# Mutational analysis of a nanobody against a BsuBI/PstI endonuclease domain

A surface that mixes charged and nonpolar groups sets a binder several chemical tasks at once: charges need partners, hydrophobic side chains need cover, and buried backbone needs hydrogen bonds. The site considered here, on a bacterial BsuBI/PstI restriction endonuclease domain-containing protein, combines a lysine-rich helical segment, a short strand and polar loops. All structures and binding effects described here are computed, not measured, and may be mistaken.

Target sequence: MPDIVIYDSYKEWLFLIEVVTSHGPVSPKRVIELEDFTKECKAGKVYVTAFPDKTEFKKHVADIAWETEVWIAENPDHMIHFNGDRFIGPRN

Starting nanobody (VHH): EVQLVESGGGTVQPGGSLRLSCEVSGTGIIIIELGWDRQAPGKQRELVATITSGGKLEYADSVKGRFAISRDKDKNTVYLEMNNLKPEDTAVYYCDVIWRYETRDPRTYSWGQGTQVTVSS

Predicted structure:
């Protein structure tokens, strides 16, 4: 289960947020689990990994799934889209 | 999108020095923050140094006083001067960037392939 679930009814977006101190980041494996958890929801989905600071974020960068978001409490005004260089192949 | 190419790694004796370089390329981009991380075998990746577009610097405690980050603002190139190297500095060093397109607000995080630094004891 995600740590935090927020629904923005105006945008029809569902935010699923993992706080790294209680779970690992949103990894590729975790994305599969979240997709299954939300499969009956028609809202747009935003998967977020939340870190307290940059130091903690940097420890996990290799584990974070592409096309997910990162939020850092130390810099709360901006989310960071995570789309580093990849050779995973097409998603279907 | 951006590409990052690290260079300058190698093998040195304890107490030696190396200078790492990273060239960041991309069309229509704004650099928000540049930096260096490192990862030793079996260890977690850790922040080494960062520099913001406004010139604010940050260092890990373990490298303070020995390492210096700098940027060539005429090029999108960031450097890491590493002095008084110790065996525990042995790691792959990654250049990374927080950036955005000039025409868009969302920020993106990208990193390079890394360059090996080995400090032989």
């Amino acid at each position: 289960m995600p740590d935090i679930v927020i629904y923005d009814s105006y945008k029809e977006w569902l935010f699923l947020i993992e706080v790294v101190t209680s779970h690992g980041p949103v990894s590729p494996k975790r994305v599969i689990e979240l997709e299954d958890f939300t499969k009956e929801c028609k809202a747009g989905k935003v998967y977020v990994t939340a870190f307290p600071d940059k130091t903690e974020f940097k420890k996990h960068v290799a584990d974070i799934a592409w096309e997910t978001e990162v939020w850092i409490a130390e810099n709360p005004d901006h989310m960071i889209h995570f789309n580093g260089d990849r050779f995973i192949g097409p998603r279907n | 999108e951006v590409q990052l190419v690290e260079s300058g790694g190698g093998t040195v004796q304890p107490g030696g020095s190396l200078r790492l370089s990273c060239e960041v390329s991309g069309t229509g981009i704004i650099i928000i923050e540049l930096g260096w991380d490192r990862q030793a075998p079996g260890k977690q990746r850790e922040l080494v140094a960062t520099i913001t577009s406004g010139g604010k610097l940050e260092y890990a405690d373990s490298v303070k006083g020995r390492f210096a980050i700098s940027r060539d603002k005429d090029k999108n190139t960031v450097y890491l001067e590493m002095n008084n190297l110790k065996p525990e500095d042995t790691a792959v060093y990654y250049c990374d960037v927080i950036w955005r397109y000039e025409t868009r607000d969302p920020r993106t995080y990208s990193w390079g392939q890394g360059t090996q630094v080995t400090v032989s004891s």

Residues are numbered sequentially along each chain, without an antibody numbering scheme. In the starting model, binder E33 and E58 form salt bridges with target K54, while binder D37 and D96 pair with target K58. In the binder's CDR3 loop, R107 and Y109 make backbone hydrogen bonds with target H81, and the Y109 ring rests against target F57, V61 and F82. Each step mutates the best design so far and is compared with it.

## Step 1: E58R/I98A

E58R/I98A reduces predicted binding, and the variant cannot be placed reliably on the target. Arginine puts a positive charge where binder E58, in CDR2, paired with target K54, so repulsion is plausible. Alanine also shortens a CDR3 residue that grazed target I80, and the effects cannot be separated.

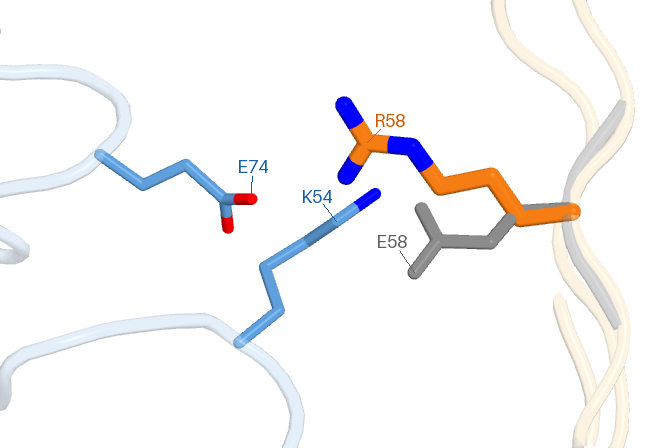
E58R overlaid on the earlier pose, with the old side chain gray, the new one orange, and target K54 and E74 blue. Throughout, dashed lines are the polar contacts of just the one model drawn; the discussion ignores those that don't recur across predictions.

## Step 2: Y109K

Y109K comes out behind in the prediction, with no dependable binding geometry. The tyrosine ring covered target F57, V61 and F82, and a flexible, charged lysine is probably a poor partner for this nonpolar patch.

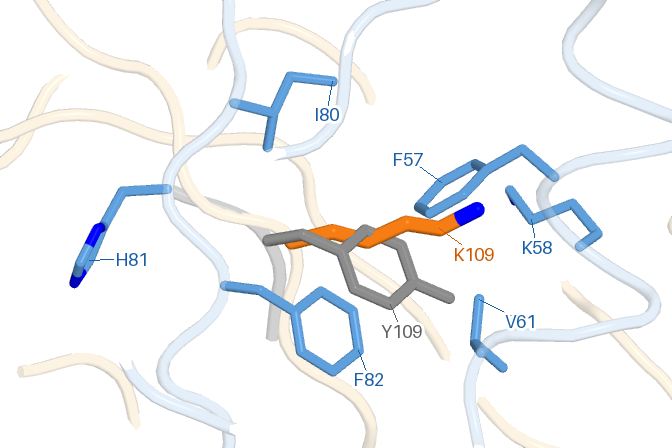
Y109K overlaid on the earlier pose, beside target F57, V61 and F82.

## Step 3: T50G/Y109D

The predicted effect of T50G/Y109D is negative, and the pose is uncertain. Aspartate would bring a strongly hydrated charge to the same patch, while glycine removes a CDR2 side chain that brushed target K54. Either could contribute.

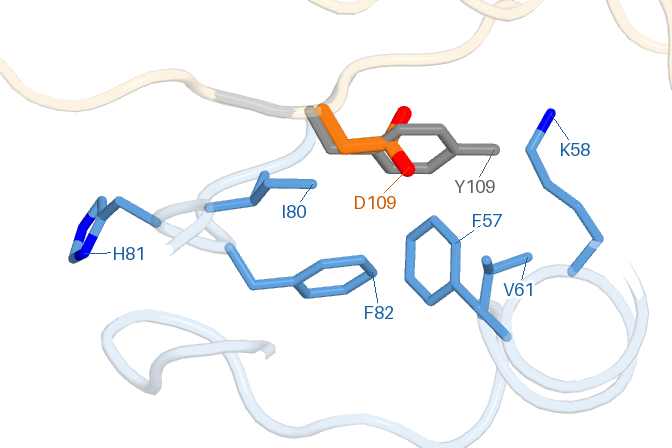
Y109D superimposed on the earlier pose, near target F57, V61 and F82.

## Step 4: T108P/Y109W

T108P/Y109W is predicted to impair binding and yields no reliable complex. Tryptophan is aromatic but larger than tyrosine. Binder T108 only skimmed target I80, H81 and N83, yet proline there could distort the neighbouring backbone that pairs with the target strand.

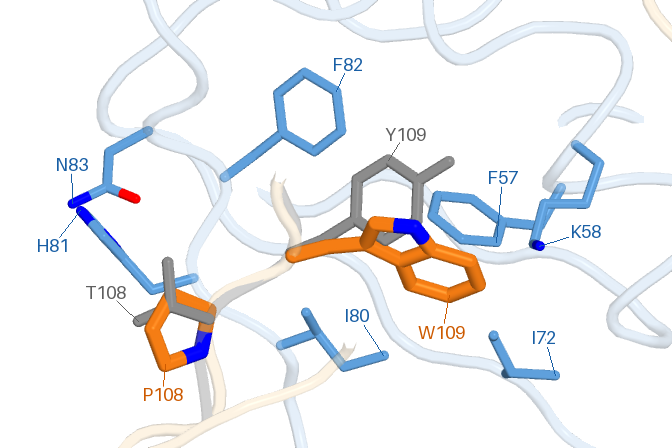
T108P/Y109W overlaid on the earlier pose, with target F57, H81, F82 and N83.

## Step 5: D96E/Y109W

D96E/Y109W also falls behind in the prediction, without a trustworthy pose. Glutamate keeps the charge that paired with target K58 but extends its reach. Both tryptophan variants lose ground, which suggests crowding at binder position 109, although neither tests that mutation alone.

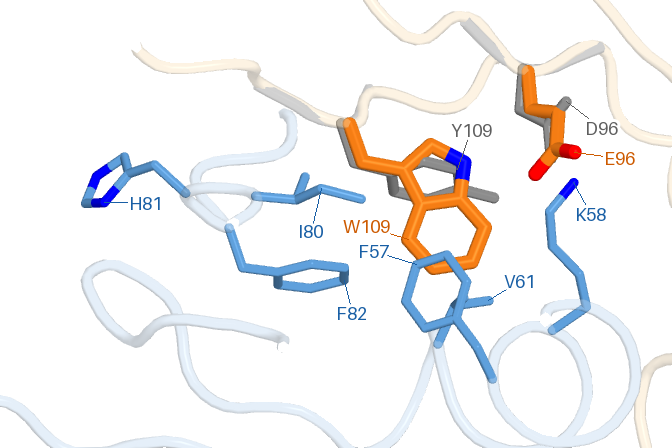
D96E/Y109W laid onto the earlier pose, with target F57, K58 and F82.

## Step 6: L57T/R107W

L57T/R107W improves predicted binding and becomes the best design so far. Binder R107 touched and hydrogen-bonded to target H78. Tryptophan gives up that bond but lies against target N75, H78 and I80, keeping the backbone bond to H81. Binder T50 also gains a hydrogen bond to target K54.

Binder position 57, in CDR2, makes no persistent contact before or after. The broad indole ring is therefore the likelier cause, though an indirect contribution from L57T remains possible.

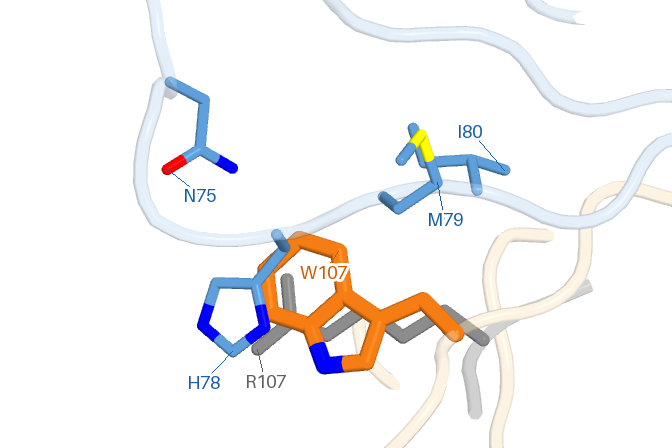
R107W beside target N75, H78, M79 and I80.

## Step 7: W107T/Y109L

With W107T/Y109L, predicted binding is reduced and the binder's placement becomes uncertain. Threonine offers much less surface to target N75, H78 and I80. Leucine replaces binder Y109, which in the best design so far also contacts target K58 and bonds to the backbone of N83. Losing either ring may loosen the fit.

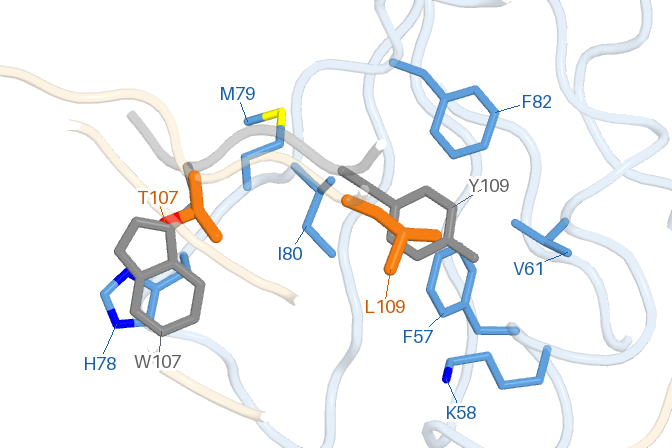
W107T/Y109L with target F57, V61, H78, I80 and F82.

## Step 8: Y109I

Y109I comes out far behind in the prediction, and no convincing pose emerges. This single mutation indicates that hydrophobicity alone is insufficient here. Isoleucine branches close to the backbone and probably cannot match a flat ring against target F57, V61 and F82.

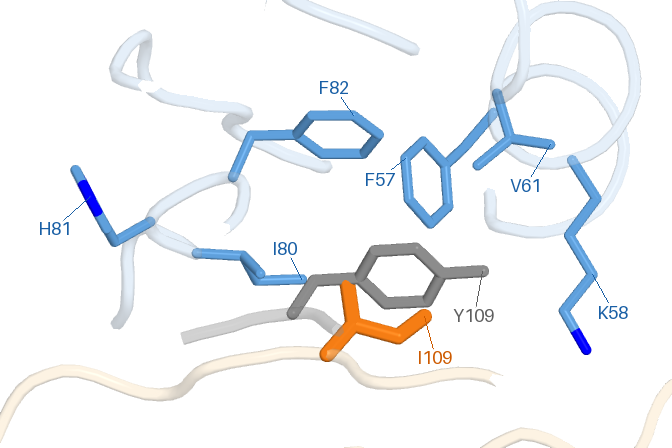
Y109I among target F57, K58, V61 and F82.

## Step 9: D96W/W107Q

The predicted effect of D96W/W107Q is strongly negative, leaving the complex poorly defined. A bulky neutral ring replaces the binder's aspartate partner for target K58, and polar glutamine replaces the indole beside target H78 and I80. Lost charge pairing and poorer packing may both matter.

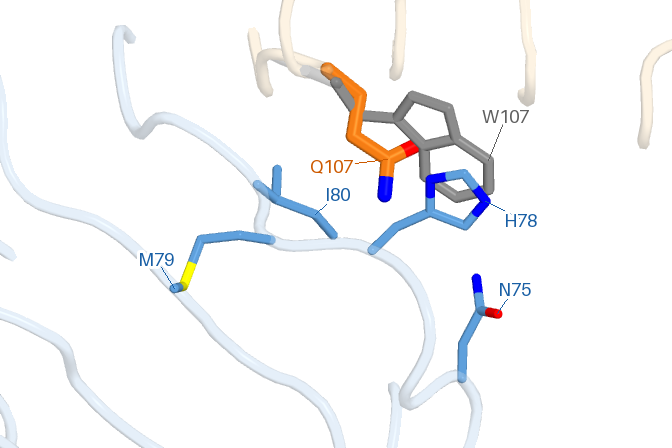
W107Q overlaid on the earlier pose, near target N75, H78 and I80.

## Step 10: D96K/S110P

D96K/S110P is predicted to impair binding severely, with no reliable geometry to inspect. Lysine would turn attraction to target K58 into repulsion. Binder S110 made only glancing contact with target N83 and G84, but proline could strain the end of CDR3.

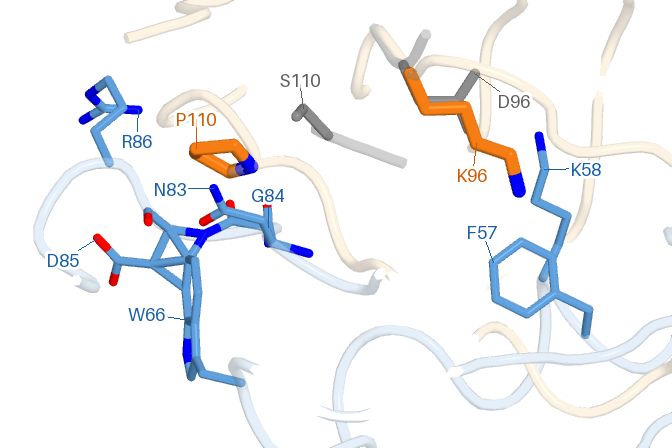
D96K/S110P laid onto the earlier pose, with target K58, N83 and G84.

## Step 11: P106Q

P106Q comes out ahead in the prediction and is carried forward with L57T/R107W. The CDR3 proline had no lasting contact with the target, whereas glutamine reaches target H81 and I88. The gain may reflect this added packing, a less restricted backbone beside binder W107, or both.

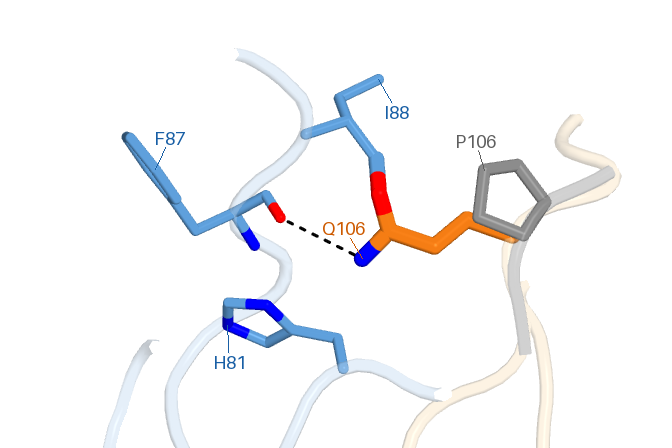
P106Q beside target H81, F87 and I88.

## Step 12: Y101Q/Y109L

Predicted binding is greatly reduced by Y101Q/Y109L, and the pose is unresolved. Binder Y101, in CDR3, had no consistent target contact, so suspicion falls on the loss of the ring at 109. That reading agrees with Y109I, although Y101Q could also alter the loop.

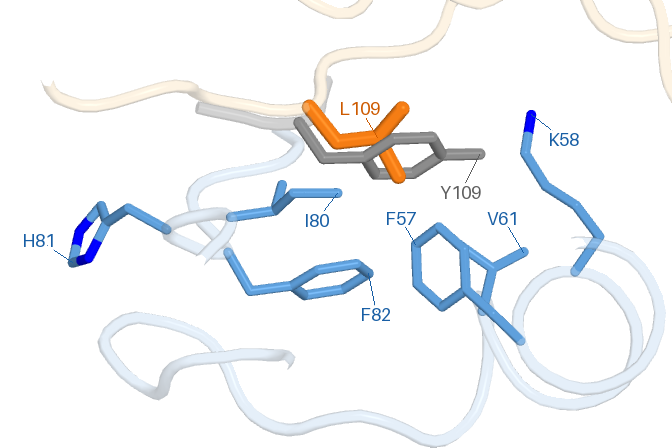
Y109L among target F57, K58, V61 and F82.

## Step 13: Y101E/Y109M

Y101E/Y109M has a negative predicted effect. Methionine still contacts target F57, K58, V61 and F82, but the backbone bonds to H81 and N83 disappear, as does binder T108's packing against target H81. This suggests that covering the patch does not guarantee strand alignment.

Binder position 101 remains unengaged. Elsewhere, binder E33 gains packing against target K54, and binder E58 approaches the like-charged target E74.

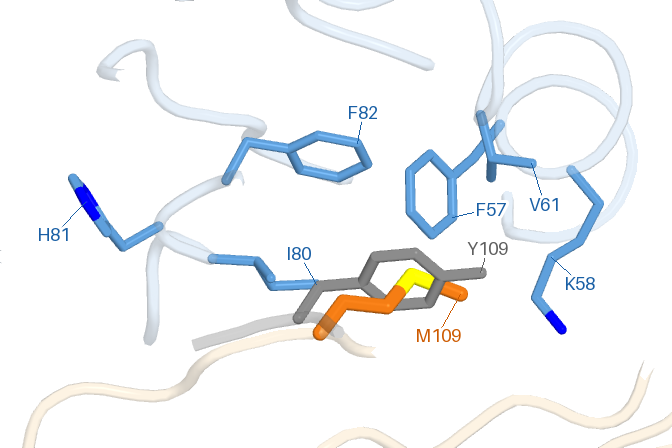
Y109M with target F57, V61, H81 and F82.

## Step 14: Y101W/R104Y

Y101W/R104Y leaves predicted binding essentially unchanged and is not retained. Both CDR3 positions, previously without stable contacts, now lie against target R86, and binder Y104 hydrogen-bonds to the backbone of target F87. The contacts do not explain why no benefit follows.

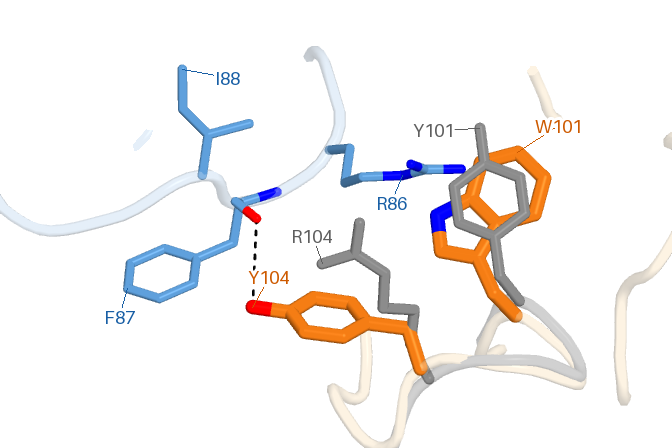
Y101W/R104Y near target R86, F87 and I88.

## Step 15: W107I/S110L

W107I/S110L comes out behind in the prediction. Isoleucine preserves contact with target H78 and I80 and the backbone bond to H81, but no longer reaches N75. Binder L110 meets target N83 more fully than serine did, while binder T50 loses its hydrogen bond to target K54. The losses appear to outweigh the added contact.

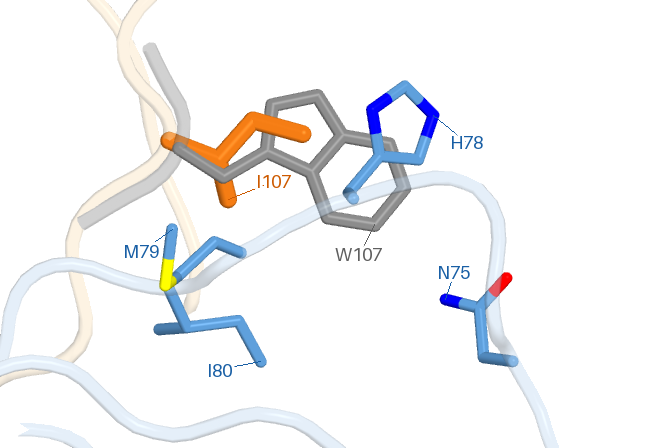
W107I beside target N75, H78 and I80.

## Step 16: T50D/Y109R

T50D/Y109R sharply reduces predicted binding and gives no credible pose. Aspartate could in principle pair with target K54, as threonine did through a hydrogen bond. Arginine, however, brings charge to the nonpolar patch and, by analogy with Y109K, is the more probable liability.

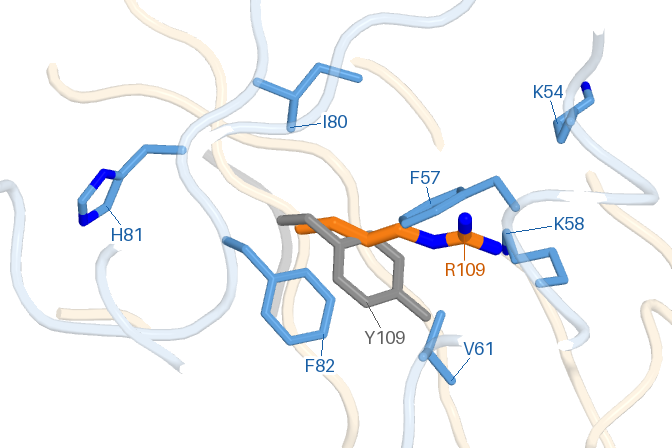
Y109R overlaid on the earlier pose, with target K54, F57, V61 and F82.

## Step 17: R104E/Y109F

R104E/Y109F is predicted to improve binding greatly, and both mutations join the best design so far. Binder R104 had no regular partner, whereas glutamate forms a salt bridge with target R86. Phenylalanine keeps tyrosine's packing against target F57, K58, V61 and F82 and its backbone bonds to H81 and N83, while shedding a hydroxyl that may be costly to bury.

Binder E1 and W99 gain contacts with target D85, and binder R45 with target K59, although binder Q106 loses its packing against target H81. Neither mutation is tested alone, so the gain belongs to the pair.

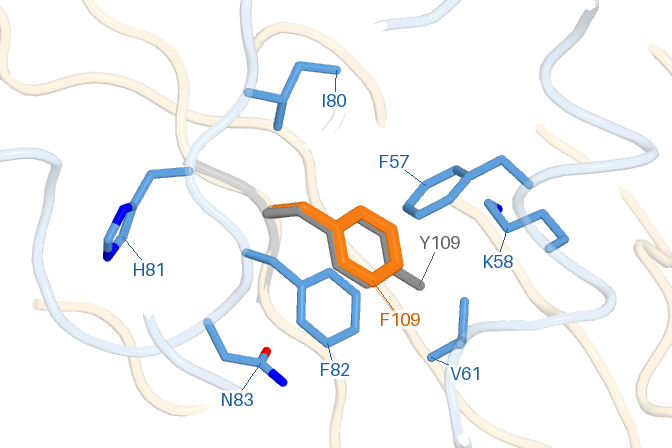
Y109F among target F57, K58, V61, F82 and N83.

## Step 18: I98V/Y101W

The predicted effect of I98V/Y101W is negative. Binder Y101 now rests against target D85 and R86 and hydrogen-bonds to D85. Tryptophan keeps the R86 contact and bonds to the D85 backbone, but both it and binder E1 lose packing against D85. Valine forfeits a marginal contact with target I80. A looser fit along the target loop may be responsible.

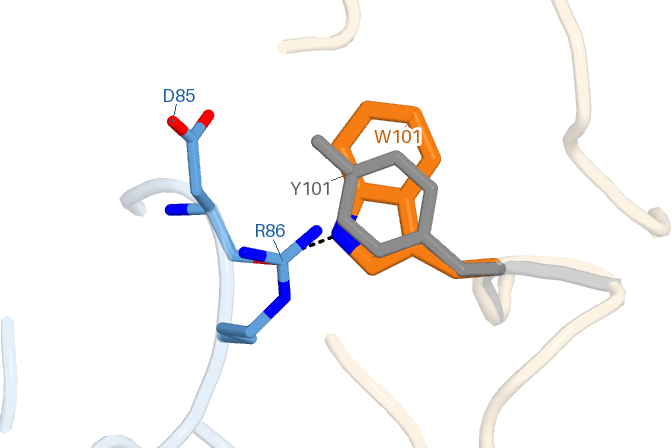
Y101W beside target D85 and R86.

## Step 19: E58D

Predicted binding is about the same with E58D, which is not carried forward. The shorter aspartate maintains the salt bridge with target K54 and also packs against it, suggesting that either acidic side chain can serve here.

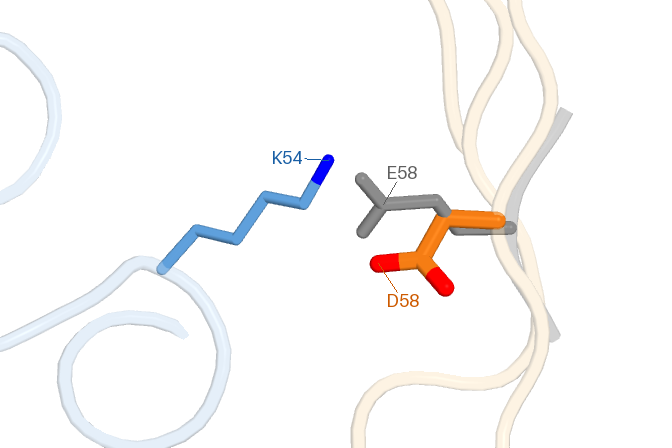
E58D beside target K54.

## The resulting design

The best design overall carries L57T/R104E/P106Q/R107W/Y109F. It comes out far ahead of the start in the prediction, and its interface is modelled with moderate confidence.

Final sequence: EVQLVESGGGTVQPGGSLRLSCEVSGTGIIIIELGWDRQAPGKQRELVATITSGGKTEYADSVKGRFAISRDKDKNTVYLEMNNLKPEDTAVYYCDVIWRYETEDQWTFSWGQGTQVTVSS

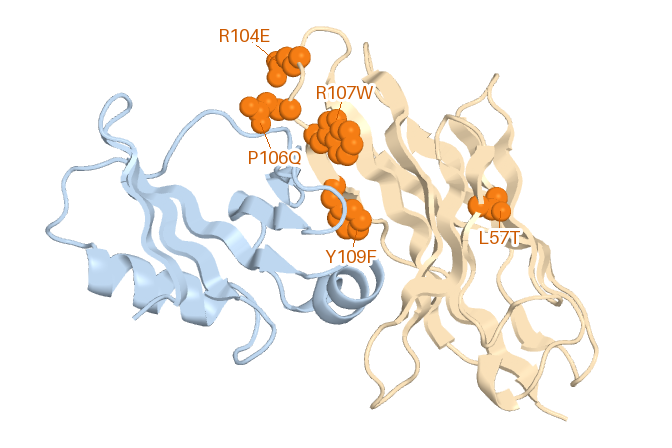
The whole final complex, with the target pale blue, the binder pale orange, and side chains that differ from the start as orange spheres.

## What the target asks of a binder

The predictions favor a CDR3 that pairs its backbone with target H81 and N83 and presents aromatic side chains along that stretch. At binder position 109, a six-membered ring suits target F57, V61 and F82, with phenylalanine in the best design. At 107, tryptophan spans target N75, H78 and I80, and at 106 glutamine is preferred to proline.

Around this core, the models favor acidic binder residues facing basic target residues: E33 and either acid at 58 for K54, D96 for K58, and E104 for R86. Binder T50 adds a hydrogen bond to target K54, and binder Y101 covers target D85 and R86.

The predictions argue against charged, aliphatic or larger side chains at binder position 109, smaller ones at 107, positive charge at 58 or 96, and proline at 108 or 110. Of these warnings, only those against lysine and isoleucine at 109 rest on single mutations; the others are inferred from pairs.